Substitutions in a minibinder against methyl-accepting chemotaxis protein 4

The starting design was a 73-residue minibinder that laid two helices against bacterial methyl-accepting chemotaxis protein 4.

Target sequence: METAVSLLAAIHARQQKGEMSAEKAKELAAGLLRELRYGKEGYFWADTTEGVNVVLYGRKDTEGRNRLADKDAKGVFYVKEFLARGKTGGYVEYLFTKKGQTAPLPKRSYVLLFKPFGWVVGTGYYR

Starting binder sequence: MSSEGGELTEEEKEEKEEAIESFLRELMAPFREAFSEVLRAFEDRGLSPSEKRRLKEEAMASLRRAVYKKLRQ

Predicted starting complex, target first:
């Protein structure tokens, strides 16, 4: 499964050729993910394999926070599911709140690990 | 009037733009392929061919904007 991680792979390739540091590569990758949009509500996020948020649309203040203990209104630990399902690529269904709203809504996301950065990258849609 | 210490020459501006475009070209094909995988993963939404095309076009335009935003600064 070669979703948004192909973008990260291209950045990592430049890092490996010495064109930027590992820290600069991650900073650029996070910046691009933060800006990417598609459709009305499409975006990409990333968490480290330890559950630390790298980027999340509408939640800049969550960057750097460990999200492993976060759970939805039905008790689903959705970040733990991202990390588990992301190892080989997979789907997670959970409740999540859109930016600027308070009602949790059903969301289905696809997640995949980009191993060179240790990031699980995800994108999804509200059902 | 430009000052030597404050602005890029016309040649330097062209080189910067070429470097940004070269990087964007390196990202475009892998990202287009990867986004086709995202659309495939969303097949249960029942998106029409025109909706899929629109989403892909929007994602690619977003990539171009993001690259220029991050690399011109």
């Amino acid at each position: 499964m070669e979703t948004a991680v192909s973008l990260l792979a291209a950045i990592h390739a430049r890092q490996q050729k010495g064109e930027m540091s590992a820290e600069k590569a991650k900073e650029l990758a996070a910046g691009l993910l933060r800006e990417l949009r598609y459709g009305k509500e499409g975006y990409f996020w990333a968490d480290t394999t330890e559950g630390v948020n790298v980027v999340l649309y509408g939640r800049k203040d969550t960057e750097g926070r460990n999200r492993l203990a976060d759970k939805d209104a039905k008790g689903v630990f959705y970040v733990k599911e991202f990390l588990a399902r992301g190892k080989t690529g997979g789907y997670v269904e959970y409740l999540f709140t859109k930016k600027g709203q308070t009602a949790p809504l059903p969301k289905r996301s696809y997640v995949l690990l980009f191993k060179p950065f240790g990031w699980v990258v995800g994108t999804g849609y509200y059902r | 009037m430009s000052s030597e210490g404050g602005e890029l020459t016309e040649e330097e501006k062209e080189e910067k733009e070429e470097a940004i475009e070269s990087f964007l070209r390196e990202l475009m094909a892998p990202f287009r392929e990867a986004f086709s995988e995202v659309l495939r993963a969303f097949e249960d939404r029942g998106l029409s061919p025109s909706e899929k095309r629109r989403l892909k076009e929007e994602a690619m335009a977003s990539l171009r904007r993001a690259v220029y935003k991050k690399l011109r600064q």

The first helix ran from a salt bridge with target Arg14, past Leu7, to a strand surface bearing Tyr91, Tyr110 and Tyr125. The second followed the target helix and loop from Gly31 to Gly39. All structures and effects on binding were computed, and none was tested experimentally. Each variant was compared with the parent sequence, meaning the best binder at that point.

The first variant changed phenylalanine 23 to leucine, arginine 45 to leucine and lysine 70 to glutamine. Phe23 had touched target Arg14 and Leu28, Arg45 target Tyr125, and Lys70 target Gly31 and Leu32. The result was a predicted gain, and this became the parent sequence. Both leucines kept the earlier contacts, while Gln70 met target Leu28 and Gly31. Removing the lysine's positive charge from near target Arg34 may have helped, although that change was not isolated.

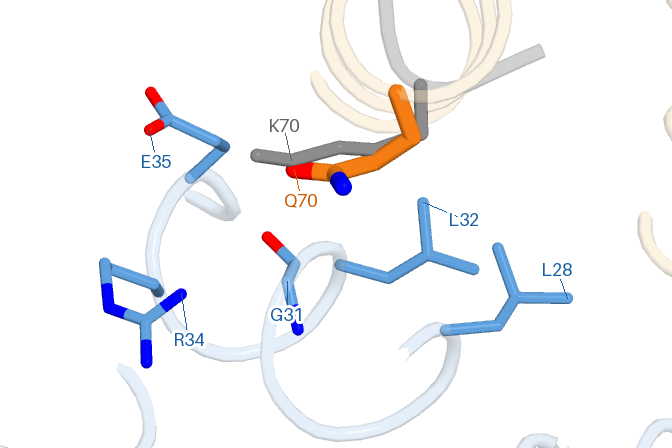
Lysine 70 (gray) to glutamine (orange), with target Leu28, Gly31, Leu32, Arg34 and Glu35 in blue. Here and below, any dashes link polar atoms that lie close in one sampled model; some don't hold up in repeat predictions, and the text doesn't count them.

Phenylalanine 42 and glutamate 58 were both changed to aspartate. The ring had covered target Tyr38, Thr123, Gly124 and Tyr125, and the glutamate had hydrogen-bonded to the target's Gly39 backbone. The predicted loss was large, and the binder could not be placed reliably. Putting a charge into an aromatic contact was a plausible cause.

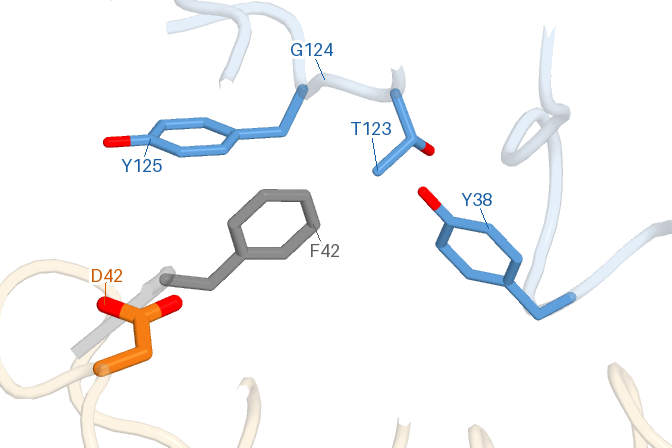
Phenylalanine 42 to aspartate, overlaid on the parent pose, with target Tyr38, Thr123, Gly124 and Tyr125.

Another variant combined leucine 27 to lysine, leucine 45 to valine and glutamine 70 to leucine. The leucines had touched target Leu7 and Tyr125, respectively, and the glutamine target Leu28 and Gly31. By the model, it was far less likely to bind. No dependable arrangement emerged, perhaps because lysine brought a charge against the target's nonpolar Leu7.

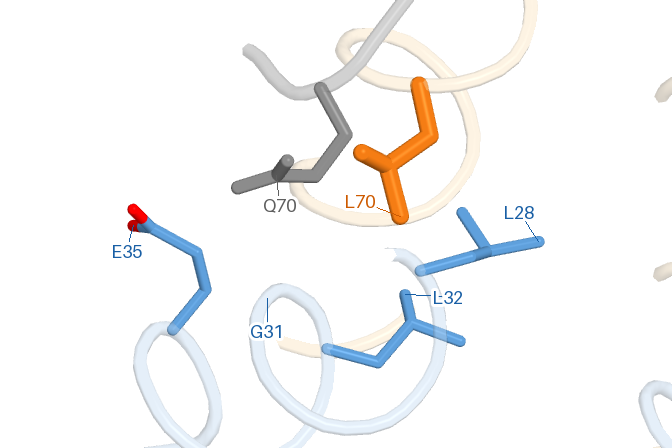
Glutamine 70 to leucine, with target Leu28, Gly31, Leu32 and Glu35.

Serine 22 to leucine, glutamate 37 to arginine and leucine 63 to isoleucine came next. Ser22 had hydrogen-bonded to target Arg14, Glu37 had touched target Glu2 and Thr3, and Leu63 target Leu36. The set was predicted to weaken binding greatly. The binder's position became uncertain, leaving no contacts to identify the cause.

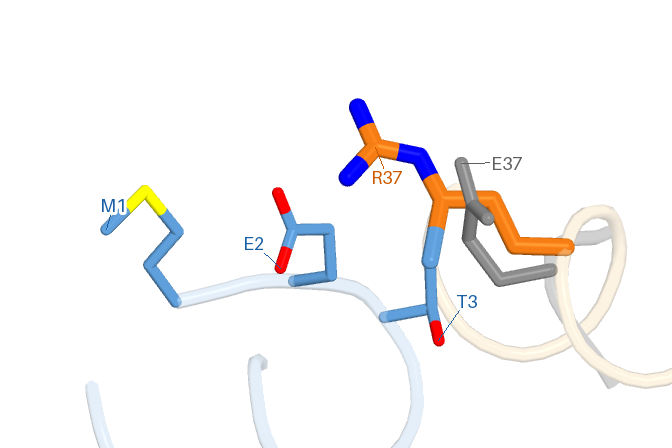
Glutamate 37 to arginine, with target Met1, Glu2 and Thr3.

Alanine 41 to leucine was combined with leucine 55 to phenylalanine and serine 62 to aspartate. Ala41 had sat against target Tyr91 and Tyr110, Leu55 had grazed target Tyr38 and Gly39, and Ser62 had hydrogen-bonded to the target backbone at Glu35 and Arg37. A large predicted loss followed, without a credible complex. The larger side chains may have crowded the interface, or the aspartate may have been repelled by target Glu35.

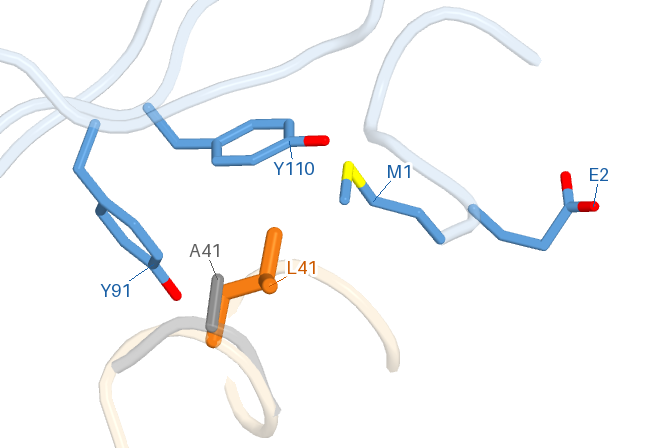
Alanine 41 to leucine, with target Met1, Glu2, Tyr91 and Tyr110.

Leucine 23 to isoleucine was paired with alanine 66 to threonine. Leu23 had contacted target Arg14 and Leu28, and Ala66 target Leu32 and Glu35. Predicted binding fell sharply. Thr66 kept its partners, but Ile23 lost target Leu28, and binder Ser22 lost its hydrogen bond. Both new residues branch near the backbone, which may have suited these helical positions poorly.

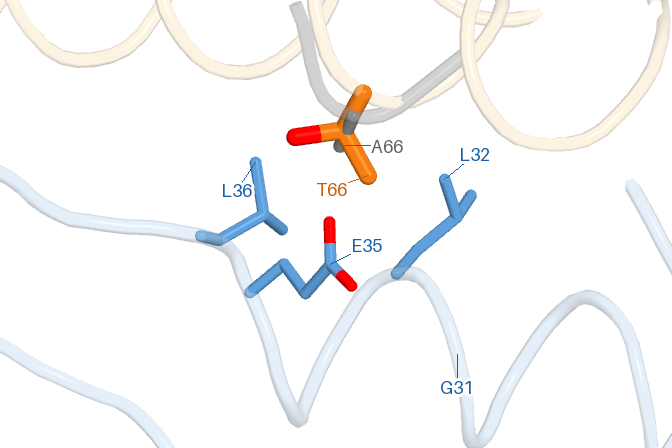
Alanine 66 to threonine, with target Gly31, Leu32, Glu35 and Leu36.

The next variant changed glutamate 26 to isoleucine, leucine 27 to methionine and serine 62 to isoleucine. These residues had supplied, respectively, the salt bridge to target Arg14, contact with target Leu7 and hydrogen bonds to the target backbone. The model rated it much less likely to bind and gave no trustworthy placement. Isoleucine side chains can make neither polar interaction, which probably contributed.

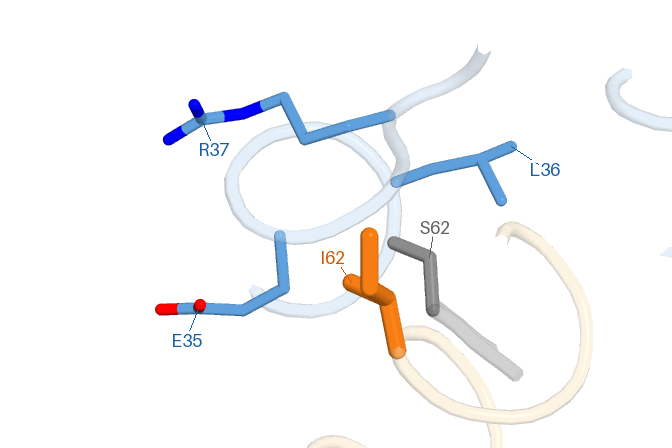
Serine 62 to isoleucine, with target Glu35, Leu36 and Arg37.

Alanine 41 to proline, serine 62 to arginine and leucine 63 to valine were tried together. The Ala41 backbone had hydrogen-bonded to target Tyr91, while Ser62 and Leu63 had both rested on target Leu36. Binding was predicted to be far weaker, with the docking unresolved. Proline may have distorted the first helix, and arginine may have been too large for the serine's place.

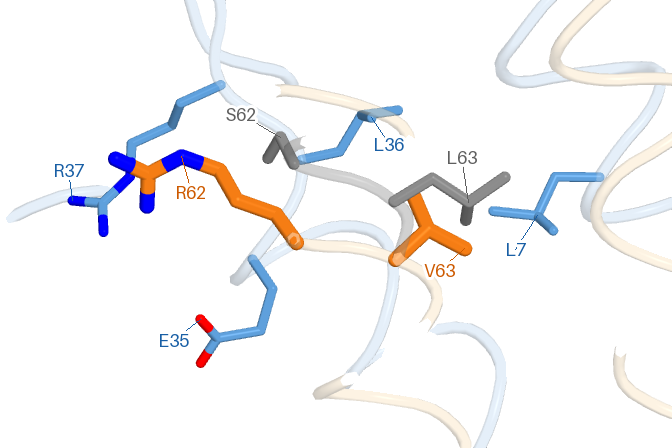
Serine 62 to arginine and leucine 63 to valine, with target Leu7, Glu35, Leu36 and Arg37.

Phenylalanine 35 to isoleucine accompanied aspartate 44 to glutamate and glutamate 58 to asparagine. Phe35 had touched target Tyr38 and Phe44, Asp44 had bonded with target Arg108, Arg127 and Tyr125, and Glu58 with target Gly39. The combination was predicted to strengthen binding and became the parent sequence. Ile35 retained only target Tyr38, and Asn58 kept the backbone hydrogen bond. Glu44 lacked the aspartate's salt bridges in this model, but lay against target Tyr125 while still hydrogen-bonding to it. These mixed changes did not clearly explain the gain.

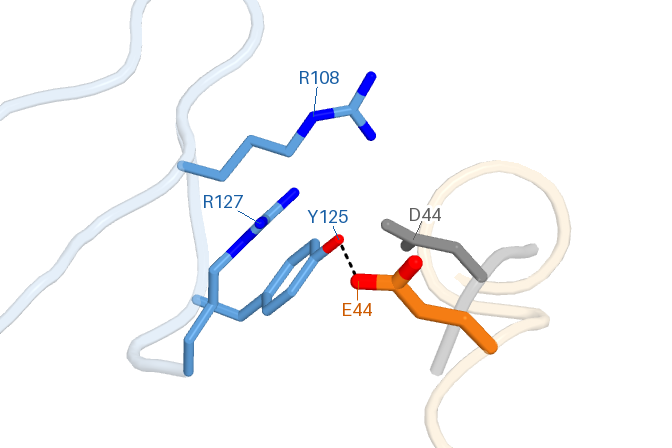
Aspartate 44 to glutamate, with target Arg108, Tyr125 and Arg127.

A further variant carried leucine 23 to alanine, proline 30 to methionine and leucine 55 to phenylalanine. Leu23 had met target Arg14 and Leu28, Pro30 target Ser6, and Leu55 target Tyr38 and Gly39. It produced a large predicted loss and no reliable binding geometry. Lost packing at position 23 or excess bulk at the other two could have been responsible.

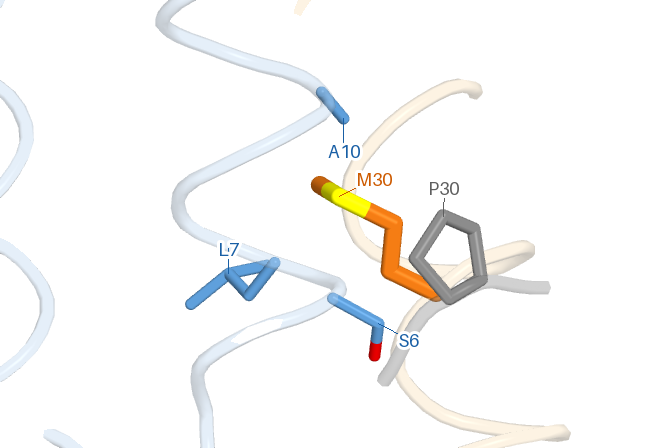
Proline 30 to methionine, overlaid on the parent pose, with target Ser6, Leu7 and Ala10.

Alanine 34 to tryptophan was paired with leucine 55 to isoleucine. Ala34 had only brushed target Thr3, Ala4 and Ser6, while Leu55 had contacted target Tyr38 and Gly39. This variant was more likely to bind, by the model, and became the parent sequence. Trp34 reached a hydrophobic patch formed by target Val5, Leu7, Leu33, Phe44 and Val121, and Ile55 kept the leucine's partners. Binder Glu37 also gained a hydrogen bond to target Tyr110. Burial of the large ring was a likely contributor, though the two substitutions were not separated.

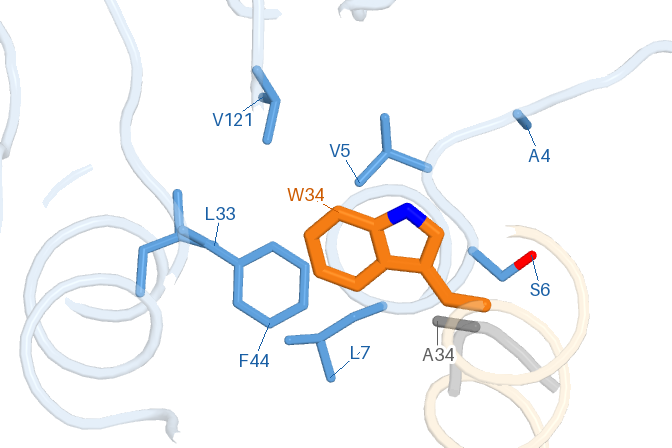
Alanine 34 to tryptophan, with target Ala4, Val5, Ser6, Leu7, Leu33, Phe44 and Val121.

Alanine 41 to valine and phenylalanine 42 to tyrosine altered neighboring residues, the first lying on target Tyr91 and Tyr110 and the second on target Tyr38 and Thr123 through Tyr125. The outcome was a predicted loss. Tyr42 added hydrogen bonds to target Tyr38 and the Gly124 backbone but left Thr123. Val41 kept its partners, while binder Glu37 lost its bond to target Tyr110. The new bonds may not have repaid the cost of burying a hydroxyl and accommodating valine.

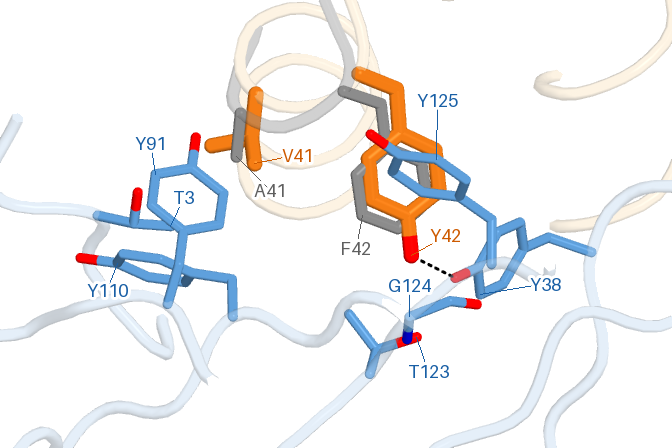
Phenylalanine 42 to tyrosine and alanine 41 to valine, with target Thr3, Tyr38, Tyr91, Tyr110 and Thr123 through Tyr125.

Leucine 27 to valine and leucine 45 to threonine shortened the side chains facing target Leu7 and Tyr125. The pair was predicted to weaken binding. Both contacts persisted, but binder Pro30 lost target Ala10, and binder Glu37 and Ala41 lost target Tyr110. The shorter, beta-branched residues may have changed how the helix was seated.

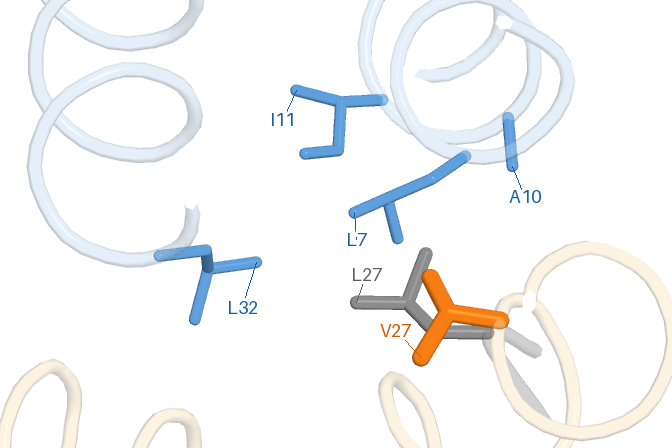
Leucine 27 to valine, with target Leu7, Ala10, Ile11 and Leu32.

Leucine 27 to valine and phenylalanine 42 to tyrosine were then combined with alanine 66 to leucine. The original residues had touched the target at Leu7, the surface around Tyr38 and Tyr125, and Leu32, respectively. Here the predicted loss was large. Val27 and Tyr42 made the same contacts as in their earlier variants, while Leu66 left target Leu32 for Glu35 and Leu36. Together with the threonine variant, this suggested limited room at position 66.

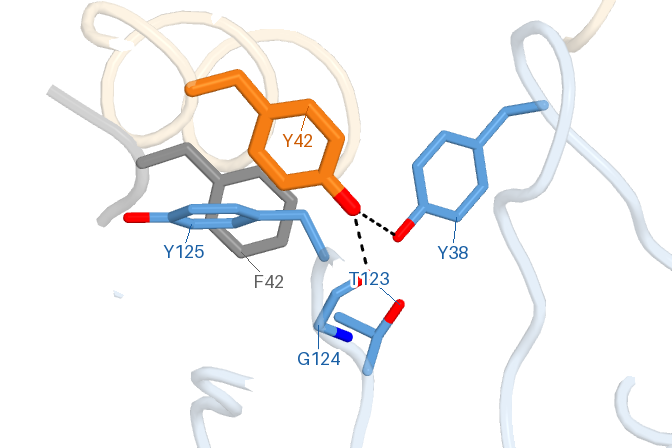
Phenylalanine 42 to tyrosine, with target Tyr38, Thr123, Gly124 and Tyr125.

On the second helix, alanine 59 to leucine joined alanine 66 to lysine and valine 67 to tryptophan. Ala59 had touched target Tyr38, and Ala66 target Leu32, which Val67 had just reached. The variant was far less likely to bind, by the model, and docked differently. Leu59 moved to target Leu36, Lys66 stayed on target Leu32, and Trp67 met target Met20, Ala25, Leu28 and Phe117. The added bulk probably did not fit the original arrangement.

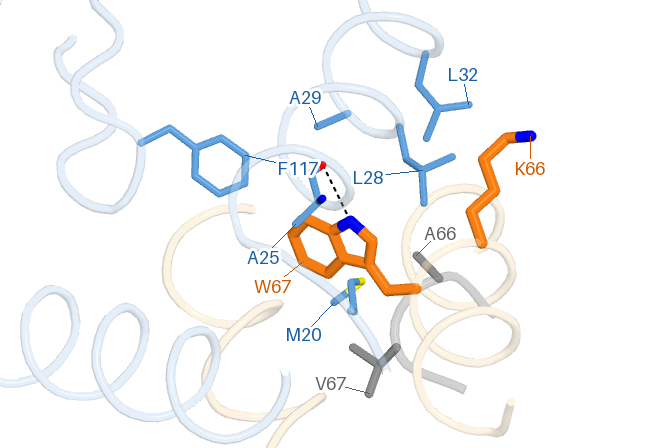
Valine 67 to tryptophan and alanine 66 to lysine, with the parent overlaid on the new pose beside target Met20, Ala25, Leu28, Ala29, Leu32 and Phe117.

Tryptophan 34 to asparagine was tried with serine 62 to aspartate. Trp34 had occupied the hydrophobic patch, and Ser62 had hydrogen-bonded to the target's Arg37 backbone. Modeled binding weakened greatly. Asn34 touched only target Ser6, and Asp62 made scant contact with target Leu36 and Arg37. Loss of either the buried ring or the serine's hydrogen bond could have mattered.

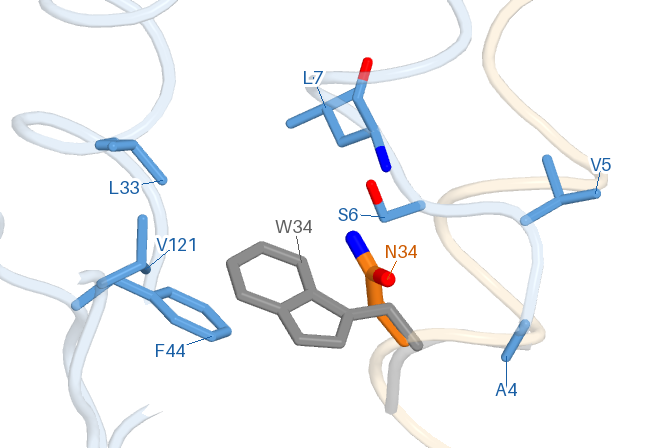
Tryptophan 34 to asparagine, with target Ala4, Val5, Ser6, Leu7, Leu33, Phe44 and Val121.

Phenylalanine 31 to methionine accompanied glutamate 37 to arginine. Phe31 had contacted target Leu7, Leu36 and Phe44, and Glu37 had hydrogen-bonded to target Tyr110. Predicted binding was about the same, so the parent sequence was retained. Met31 kept target Leu7 and Leu36, and Arg37 kept the hydrogen bond, although binder Trp34 traded part of its patch for target Tyr110. Each replacement apparently did much of its predecessor's job.

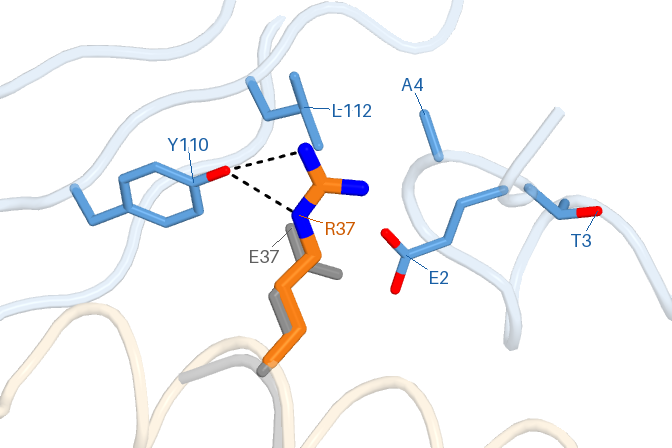
Glutamate 37 to arginine, with target Glu2, Thr3, Ala4, Tyr110 and Leu112.

Leucine 23 to phenylalanine was combined with proline 30 to alanine and valine 38 to isoleucine. Leu23 had touched target Arg14 and Leu28, Pro30 target Ser6 and Ala10, and Val38 target Tyr38 and Thr123. The model indicated essentially no change, and the substitutions were not kept. Phe23 added target Met20, Ala30 lost target Ala10, and Ile38 exchanged target Tyr38 for Phe44. These differences may have offset one another.

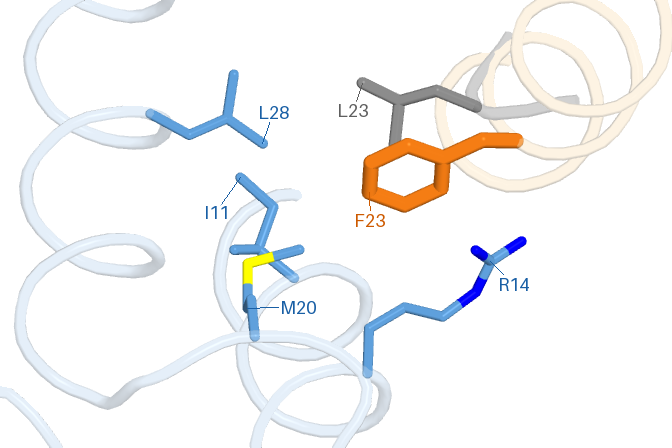
Leucine 23 to phenylalanine, with target Ile11, Arg14, Met20 and Leu28.

The best design overall was the variant that introduced Trp34 and Ile55, which also inherited Leu23, Ile35, Glu44, Leu45, Asn58 and Gln70. It was predicted to be far more likely to bind than the starting design, and its interface was modeled with confidence.

Final binder sequence: MSSEGGELTEEEKEEKEEAIESLLRELMAPFREWISEVLRAFEELGLSPSEKRRIKENAMASLRRAVYKQLRQ

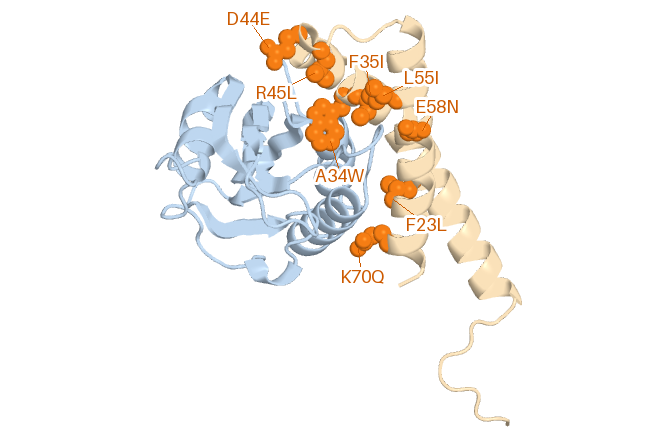
The final complex, with the target pale blue, the binder pale orange and side chains that differ from the start as orange spheres.

Overall, the predictions favored a hydrophobic face on the binder's first helix. It included tryptophan at 34 reaching target Leu33, Phe44 and Val121, phenylalanine at 42 against target Tyr38 and Tyr125, and leucines at 27 and 45. Leucine or phenylalanine served at 23, and phenylalanine or methionine at 31. Small residues were favored at binder positions 41, 59 and 66, as was serine at 62 for hydrogen bonding to the target backbone. The favored polar contacts joined binder Glu26 to target Arg14, position 37 to target Tyr110, Glu44 to target Tyr125 and Arg127, Asn58 to target Gly39, and Lys69 to target Glu35, with neutral glutamine at binder position 70.

The predictions disfavored charge at binder positions 27, 42 and 62, added bulk at the small positions, phenylalanine at 55, tyrosine at 42, a small polar residue at 34, and beta-branched residues at 23, 27, 45 and 63. Because every variant carried more than one substitution, these preferences remained inferences from combinations.